# Designing a nanobody for a helical site on a protein-tyrosine-phosphatase

How does a binder grip a surface rich in groups that water already satisfies? This site on an Idiomarina protein-tyrosine-phosphatase spans helices and a short loop, mixing glutamates, glutamines and threonines with scattered nonpolar side chains. A binder must cover the nonpolar parts while replacing the hydrogen bonds that buried polar groups lose.

Target sequence: MFDKILIICTGNICRSPIAEQLLQQARPDKHISSAGIATDAAKLSGHDIDKTAREVAEATGVNLQSHSARQADRHLIADHDLVLVLEQKQKEILSQRYPEARGKIMLLGQWQAGGKDIADPYKKSKDFHQQVLGELEQATTLWAERL

Starting nanobody: QVQLVESGGGLVQAGDSLRLSCAASGRFFSLYSMGWFRQALGKEREFVAVIRRIGDRTYYTDSVKGRFTISRDNAKNTVYLQMNSLKPEDTAVYYCARLDPGYLGPTPSPSDADYWGQGTQVTVSS

Modelled complex:
Amino acid sequence: MFDKILIICTGNICRSPIAEQLLQQARPDKHISSAGIATDAAKLSGHDIDKTAREVAEATGVNLQSHSARQADRHLIADHDLVLVLEQKQKEILSQRYPEARGKIMLLGQWQAGGKDIADPYKKSKDFHQQVLGELEQATTLWAERL
Amino acid sequence: QVQLVESGGGLVQAGDSLRLSCAASGRFFSLYSMGWFRQALGKEREFVAVIRRIGDRTYYTDSVKGRFTISRDNAKNTVYLQMNSLKPEDTAVYYCARLDPGYLGPTPSPSDADYWGQGTQVTVSS
């Protein structure tokens, strides 16, 4: 049913690119992509995965490819069957901005306790990045089972 | 629901080898990290070895490093524990475990397990 999945966070450097690669590794039969809702405004376009986020993930054995942050737009969203966001606020923003896509926007954390936000670890401690990574691994595994 | 069934335990002499197997039910085996734990009589269940779903990275408790090897075969939904140079101190019930997706490594605790097997007894005589 769902073949092309787009994962969206704010900047596309900490959460969504790691979730993208985790879900892609779990479901090699799918097309998993990522983008940010405010990448251009944050001046992050073209940036690789955040250094701290990458260090934390790779210390656990996750192999991360290089990444180039990009802004989500209407065409990118239209090109995907499912859009997964990190926070309820992001779901609300994208639903208002792209009302035609409202029915395919869901939380990455959907399958935990009635839906769960996964907080932005940008500029936070290694311990907080580790907590967020665990939440990303849990969320992507639960989605992999359901896709 | 996941079922885990261990096999391969038995009575052996110090210095011998044994290979434990853990057959998992279900179609999602490859999405999960898997581990081996053991419980000696009168002691708490303790970590032995883990193999991660991502990169198949392995970790071991210090007392078994260099002697035990964990591996997996995703096509057969099976996890193995090759136990070489067995010592009387390795005597325990060995449990296969499927780890919670939120487990980050390197050393899981029993609370990181979602599902357990029934256990298989390994007894090493001197």
């Amino acid at each position: 049913m769902f073949d092309k999945i787009l994962i969206i966070c704010t900047g596309n450097i900490c959460r969504s690119p790691i979730a993208e690669q985790l879900l892609q590794q779990a479901r090699p039969d799918k097309h998993i992509s990522s983008a940010g809702i405010a990448t251009d405004a944050a001046k992050l376009s073209g940036h690789d995965i955040d250094k701290t986020a990458r260090e934390v993930a790779e210390a656990t054995g996750v192999n991360l490819q290089s990444h180039s942050a990009r802004q989500a737009d209407r065409h990118l969203i239209a090109d995907h069957d499912l859009v997964l966001v990190l926070e309820q606020k992001q779901k609300e923003i994208l639903s208002q901005r792209y009302p035609e896509a409202r029915g395919k926007i869901m939380l990455l954390g959907q399958w935990q306790a009635g839906g769960k936000d996964i907080a932005d670890p940008y500029k936070k401690s290694k311990d907080f990045h580790q907590q967020v990574l665990g939440e990303l691994e849990q969320a992507t595994t639960l989605w992999a089972e359901r896709l | 629901q996941v079922q885990l069934v261990e096999s391969g335990g038995g009575l052996v002499q110090a210095g011998d080898s044994l290979r434990l197997s853990c057959a998992a039910s279900g179609r999602f085996f490859s999405l999960y990290s898997m581990g081996w734990f053991r419980q000696a009589l009168g002691k708490e269940r303790e970590f032995v070895a883990v193999i991660r779903r991502i990169g198949d990275r392995t970790y071991y408790t210090d007392s078994v490093k260099g002697r035990f090897t964990i591996s997996r075969d995703n096509a057969k939904n099976t996890v193995y524990l090759q136990m070489n140079s067995l010592k009387p101190e390795d005597t325990a019930v060995y449990y296969c475990a499927r780890l919670d997706p939120g487990y980050l490594g390197p050393t899981p605790s029993p609370s990181d397990a979602d599902y357990w097997g029934q256990g298989t007894q390994v007894t090493v005589s001197s």

Every structure here is modeled, and every statement about binding is a prediction drawn from the modeled interface, not a measurement. Each variant is built on the running best and compared with it. Numbering is sequential along each chain and follows no antibody scheme.

## S109R

What happens when the binder's CDR3 serine 109 becomes a long, positive arginine?

Prediction: The mutation is predicted to be tolerated, leaving the running best unchanged. Neither side chain makes steady contact with the target, which probably explains the indifference. Elsewhere, binder D100 gains a hydrogen bond to target Q138, while binder R52 stops packing against target T60.

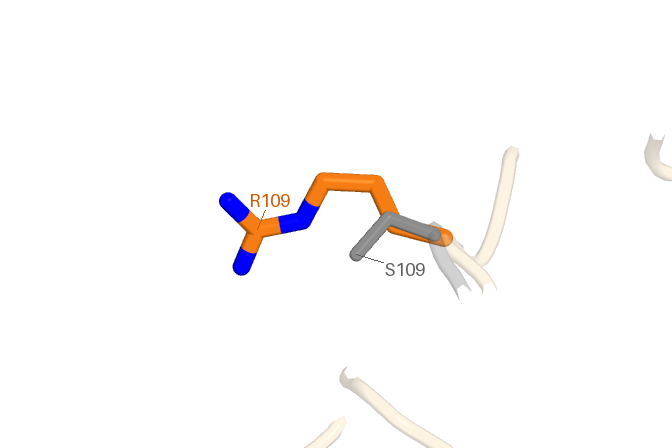
S109R is shown with the old side chain gray and the new one orange; target residues, blue in close-ups, are too distant to appear here. In every panel, a dashed line is a polar contact in that particular model; a bond that most other predictions lack is treated as absent in the text.

## R53S

How does shortening the binder's CDR2 arginine 53 to serine affect binding?

Prediction: It is predicted to diminish binding sharply and is discarded. R53 hydrogen-bonds to target T141, whereas the variant has no reliable bound pose. Serine can also form hydrogen bonds, but may be too short to reach the target or fill the space.

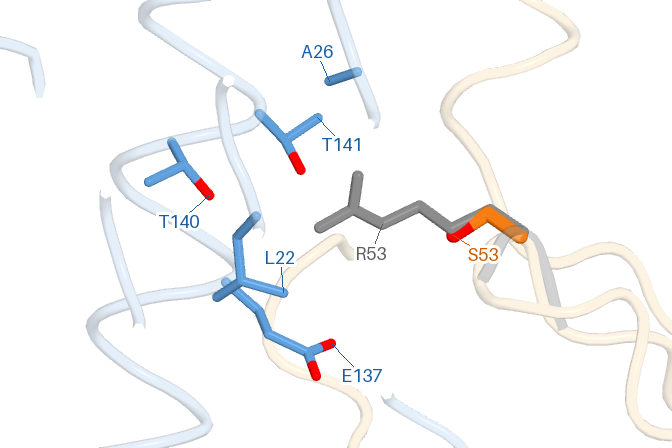
R53S is overlaid on the earlier design's pose, beside target L22, A26, E137 and T141.

## P101Y

What follows from replacing the binder's CDR3 proline 101 with tyrosine?

Prediction: This is computed to be highly unfavorable, so proline stays. Its compact ring rests against target Q138 and T141, and the tyrosine variant cannot be placed with confidence. A large aromatic group may not fit so close to the helix.

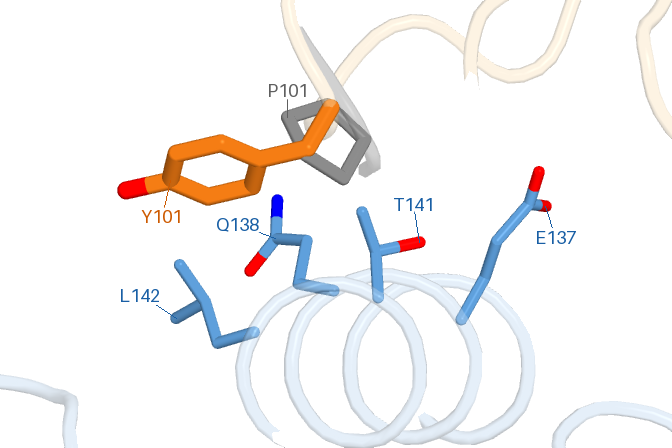
P101Y is shown with target E137, Q138, T141 and L142.

## P101G

What if the same binder proline becomes glycine?

Prediction: Glycine is predicted to be tolerated but brings no clear gain, so the starting design remains the running best. G101 only grazes target G134, E137, Q138 and T141, while binder L104 trades contact with target Q130 for E137. Set beside P101Y, this suggests that small size matters more here than proline's rigidity.

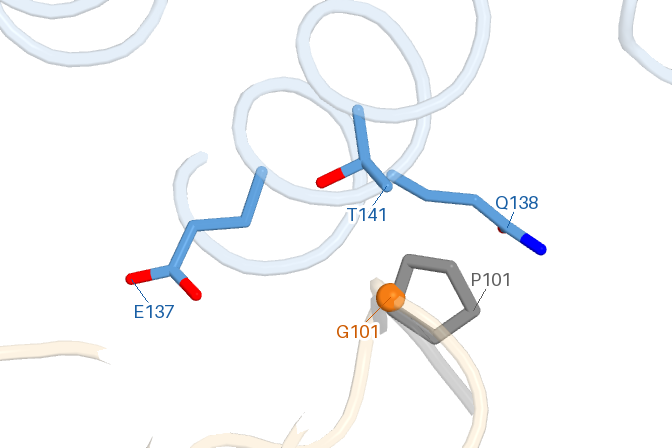
P101G is shown with target E137, Q138 and T141.

## L99I and Y103F

What comes of moving a side-chain branch with L99I and removing a hydroxyl with Y103F, both in the binder's CDR3?

Prediction: The pair is predicted to boost binding and becomes the running best. Position 99 has no steady target contact before or after, and F103 lacks even the tyrosine's light touch on target E137.

Elsewhere, binder L31 gains packing against target T141, binder D100 hydrogen-bonds to target Q138, and binder L104 exchanges target Q130 for E137. Binder R52 loses its packing against target T60 and its salt bridge to E137. The benefit may come indirectly through loop shape, and neither mutation can be credited alone.

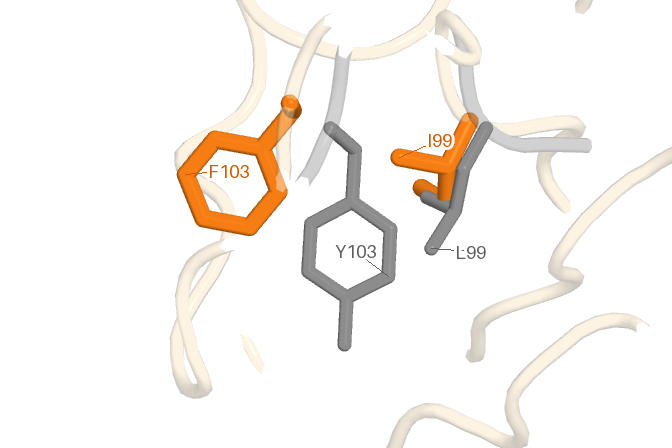
L99I and Y103F are shown with no target residue near enough to draw.

## D100S

How does the binder fare with neutral serine in place of CDR3 aspartate 100?

Prediction: The mutation is predicted to be advantageous and joins L99I and Y103F in the running best. The aspartate's hydrogen bond to target Q138 disappears, and serine finds no steady partner. Binder I54 gains contact with target G61, while binder L104 loses target E137. These contacts do not readily explain the gain, though removing a negative charge near an acidic surface may help.

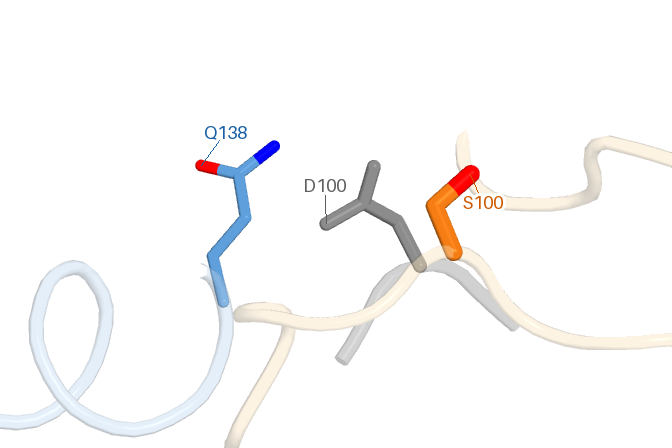
D100S is shown with target Q138.

## L31V and L104N

What is the effect of changing two binder leucines, with L31V in CDR1 and L104N in CDR3?

Prediction: Together they are predicted to be severely damaging and are dropped. In the running best, L31 lies against target A26 and A144, and L104 covers target T60, L133 and G134. The variant yields no dependable pose. Valine has less reach and asparagine brings a polar amide to a largely nonpolar patch, so either could be responsible.

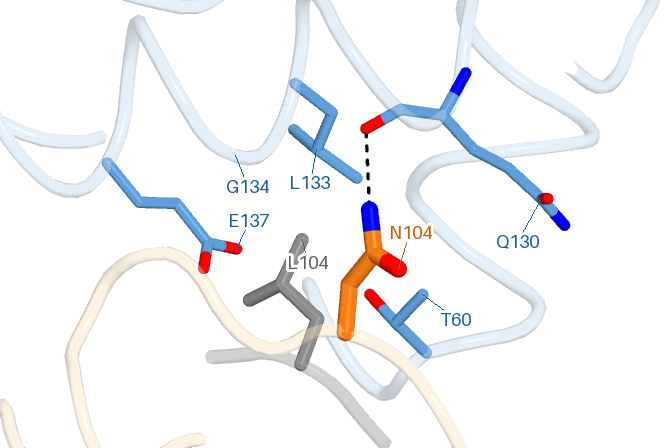
L104N is shown with target T60, Q130, L133, G134 and E137.

## L31G and P101L

What if the binder loses a CDR1 side chain through L31G and enlarges one in CDR3 through P101L?

Prediction: The combination is computed to be strongly unfavorable and is not kept. Its placement is uncertain. Glycine has nothing to replace the leucine's contacts with target A26 and A144, while leucine at 101 may crowd target Q138 and T141, where proline fits. The two effects cannot be separated.

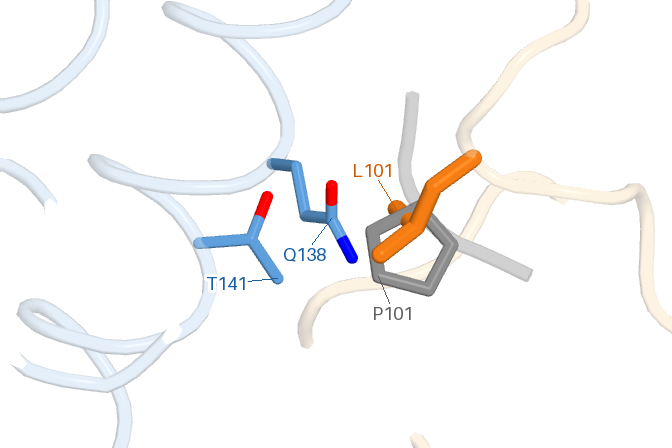
P101L is shown with target Q138 and T141.

## Y32T and R52V

How do two smaller, branched residues perform in the binder, with Y32T in CDR1 and R52V in CDR2?

Prediction: They are predicted to diminish binding greatly, and the running best stands. Y32 rests against target T141 and E145 and hydrogen-bonds to the latter, while R52 only brushes target T60 at this stage. No convincing pose emerges for the variant. Losing the tyrosine's ring and reach is a plausible cause, but R52V may contribute too.

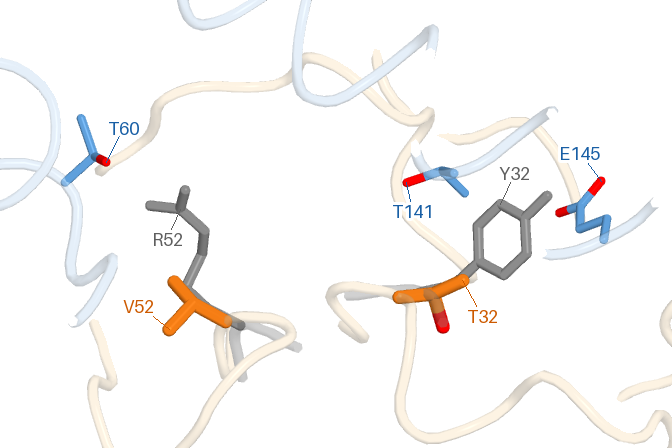
Y32T and R52V are shown with target T60, T141 and E145.

## R57S and F103L

What results from pairing R57S in the binder's CDR2 with F103L in its CDR3?

Prediction: This variant is computed to be unfavorable and is set aside. R57 hydrogen-bonds to the backbone of target A59 and lies along T60 and G61. Serine bonds to the target G61 backbone instead, without that packing. Either residue at 103 merely skims target E137. Binder I54 also loses contact with target G61, while binder L31 gains target E145. Thinner coverage of the target loop may explain the decline, although neither mutation is tested alone.

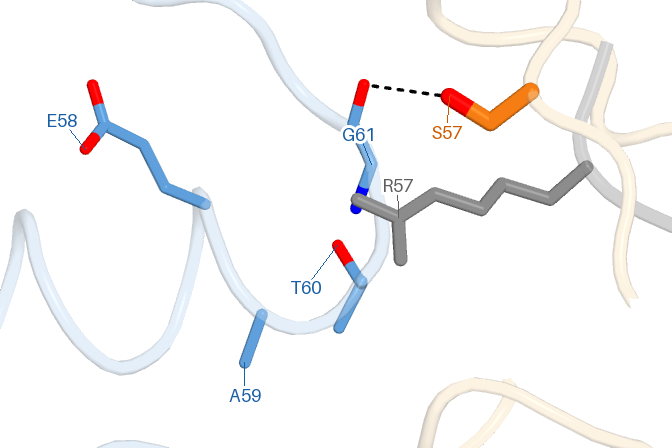
R57S is shown with target E58, A59, T60 and G61.

## P101Q

What does a flexible, polar glutamine do at the binder's CDR3 position 101?

Prediction: It is predicted to be very damaging, so proline is retained. The proline's fit against target Q138 and T141 gives way to an unresolved pose. Since tyrosine behaves similarly and glycine is tolerated, limited room seems the likeliest reason.

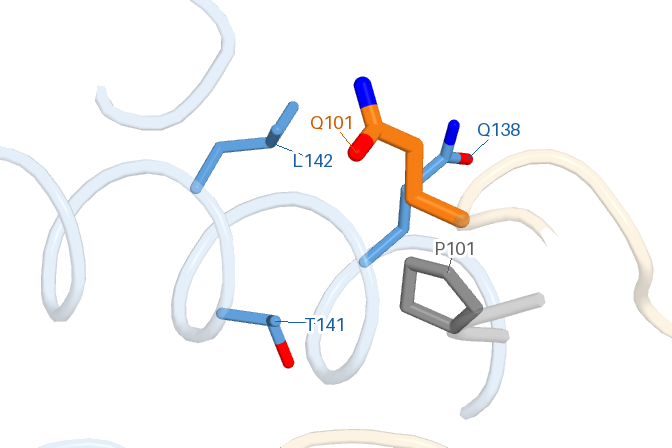
P101Q is shown with target Q138, T141 and L142.

## R53Y and G55Y

What happens when tyrosines replace both R53 and G55 in the binder's CDR2?

Prediction: The pair is predicted to diminish binding steeply and is not carried forward. In the running best, R53 forms a salt bridge with target E137, and G55 lightly touches target G61. The variant has no trustworthy pose. Tyrosine at 53 cannot keep the charge pairing, and replacing glycine may strain or crowd the loop, but neither effect is isolated.

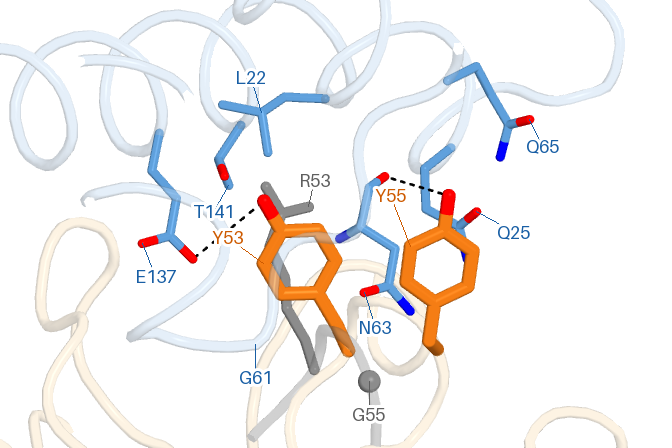
R53Y and G55Y are shown with target residues including L22, Q25, G61 and E137.

## F28Q and G102A

How does the binder respond to a polar F28Q in CDR1 together with the added methyl of G102A in CDR3?

Prediction: The result is computed to be highly unfavorable, and both mutations are dropped. F28 leans against target E145, and the G102 backbone hydrogen-bonds to target E137. The variant cannot be positioned reliably. Glutamine may be a poor substitute for the ring's broad face, or alanine may obstruct the backbone's close approach.

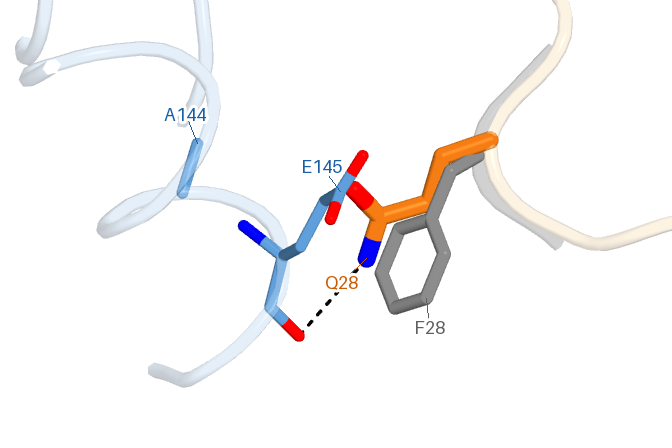
F28Q is shown with target A144 and E145.

## R53W

What follows from exchanging the binder's CDR2 arginine 53 for tryptophan?

Prediction: Tryptophan is predicted to boost binding greatly, and this variant becomes the running best. In place of the salt bridge to target E137, W53 packs against target L22, A26 and E137 and hydrogen-bonds to E137. Its indole appears to suit this mixed patch, covering nonpolar surface while offering an NH to the carboxylate.

Binder R52 also gains a hydrogen bond to the target T60 backbone, binder I54 exchanges target G61 for Q25, and binder L104 loses target T60.

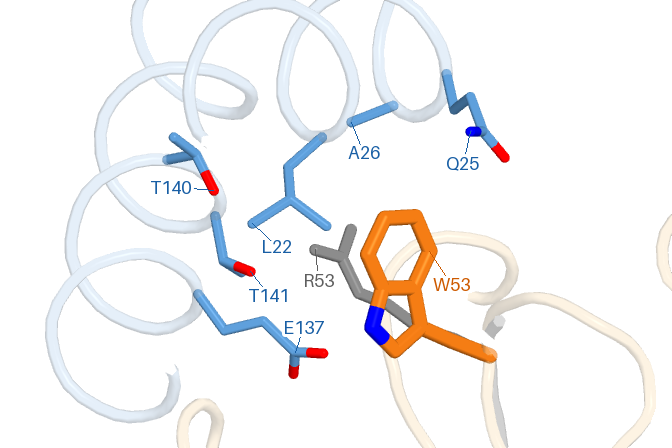
R53W is shown with target L22, Q25, A26, E137, T140 and T141.

## F28L and R52S

What if the binder takes an aliphatic F28L in CDR1 and a short, neutral R52S in CDR2?

Prediction: These mutations are predicted to be severely damaging, leaving the running best as it is. F28 contacts target E145, and R52 now hydrogen-bonds to both the backbone and side chain of target T60 while forming a salt bridge with E137. The variant lacks a credible pose. Serine probably cannot span that network, though losing the aromatic ring may also matter.

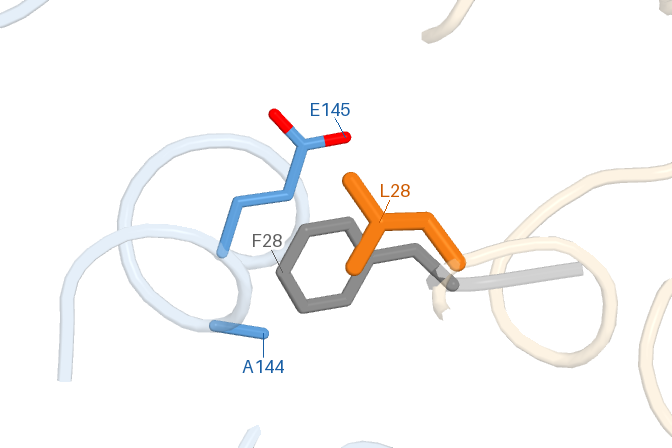
F28L is overlaid on the earlier design's pose, beside target A144 and E145.

## R52W

What follows from exchanging the binder's CDR2 arginine 52 for tryptophan?

Prediction: This mutation is predicted to diminish binding sharply and is discarded. The hydrogen bonds to target T60 and the salt bridge to E137 vanish, W52 finds no steady contact, and the binder adopts a different pose. This position seems to need arginine's charge and multiple hydrogen-bond donors.

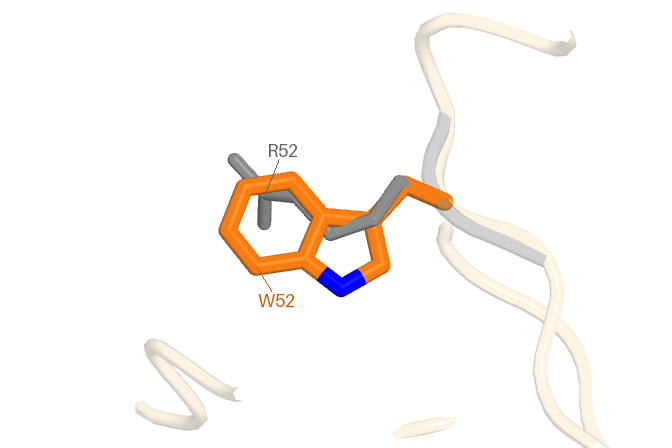
R52W is shown with the old binder overlaid on the new pose and no target residue near enough to draw.

## The resulting design

The overall best carries R53W, L99I, D100S and Y103F. It is predicted to bind far better than the starting nanobody, with a confidently modeled interface.

Final sequence: QVQLVESGGGLVQAGDSLRLSCAASGRFFSLYSMGWFRQALGKEREFVAVIRWIGDRTYYTDSVKGRFTISRDNAKNTVYLQMNSLKPEDTAVYYCARISPGFLGPTPSPSDADYWGQGTQVTVSS

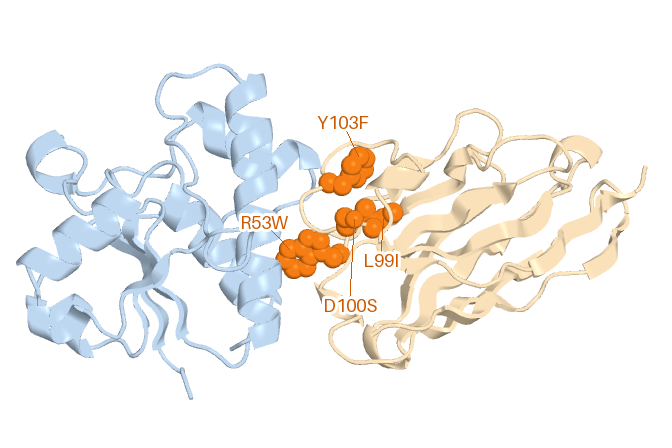
The whole final complex shows the target in pale blue and the binder in pale orange, with side chains that differ from the start as orange spheres.

## What this target wants from a binder

The predictions favor a division of labor in the binder's CDR2. Tryptophan at 53 covers target L22 and A26 and hydrogen-bonds to E137, while arginine at 52 links target T60 and E137. Nonpolar binder I54 meets target Q25 and V62, and the long binder R57 runs along target E58 to G61, bonding to the backbone.

In the binder's CDR3, the predictions favor compact proline or glycine at 101, serine over aspartate at 100, and I99 with F103 as a pair. They also support keeping binder F28 and Y32 as aromatics against target E145, leucines at binder positions 31 and 104 over nonpolar patches, and glycine at 102, although this evidence, like that for R57, comes only from paired mutations.

The changes they disfavor most clearly in the binder are bulk at 101, shortening 53 to serine, and giving up the arginine at 52.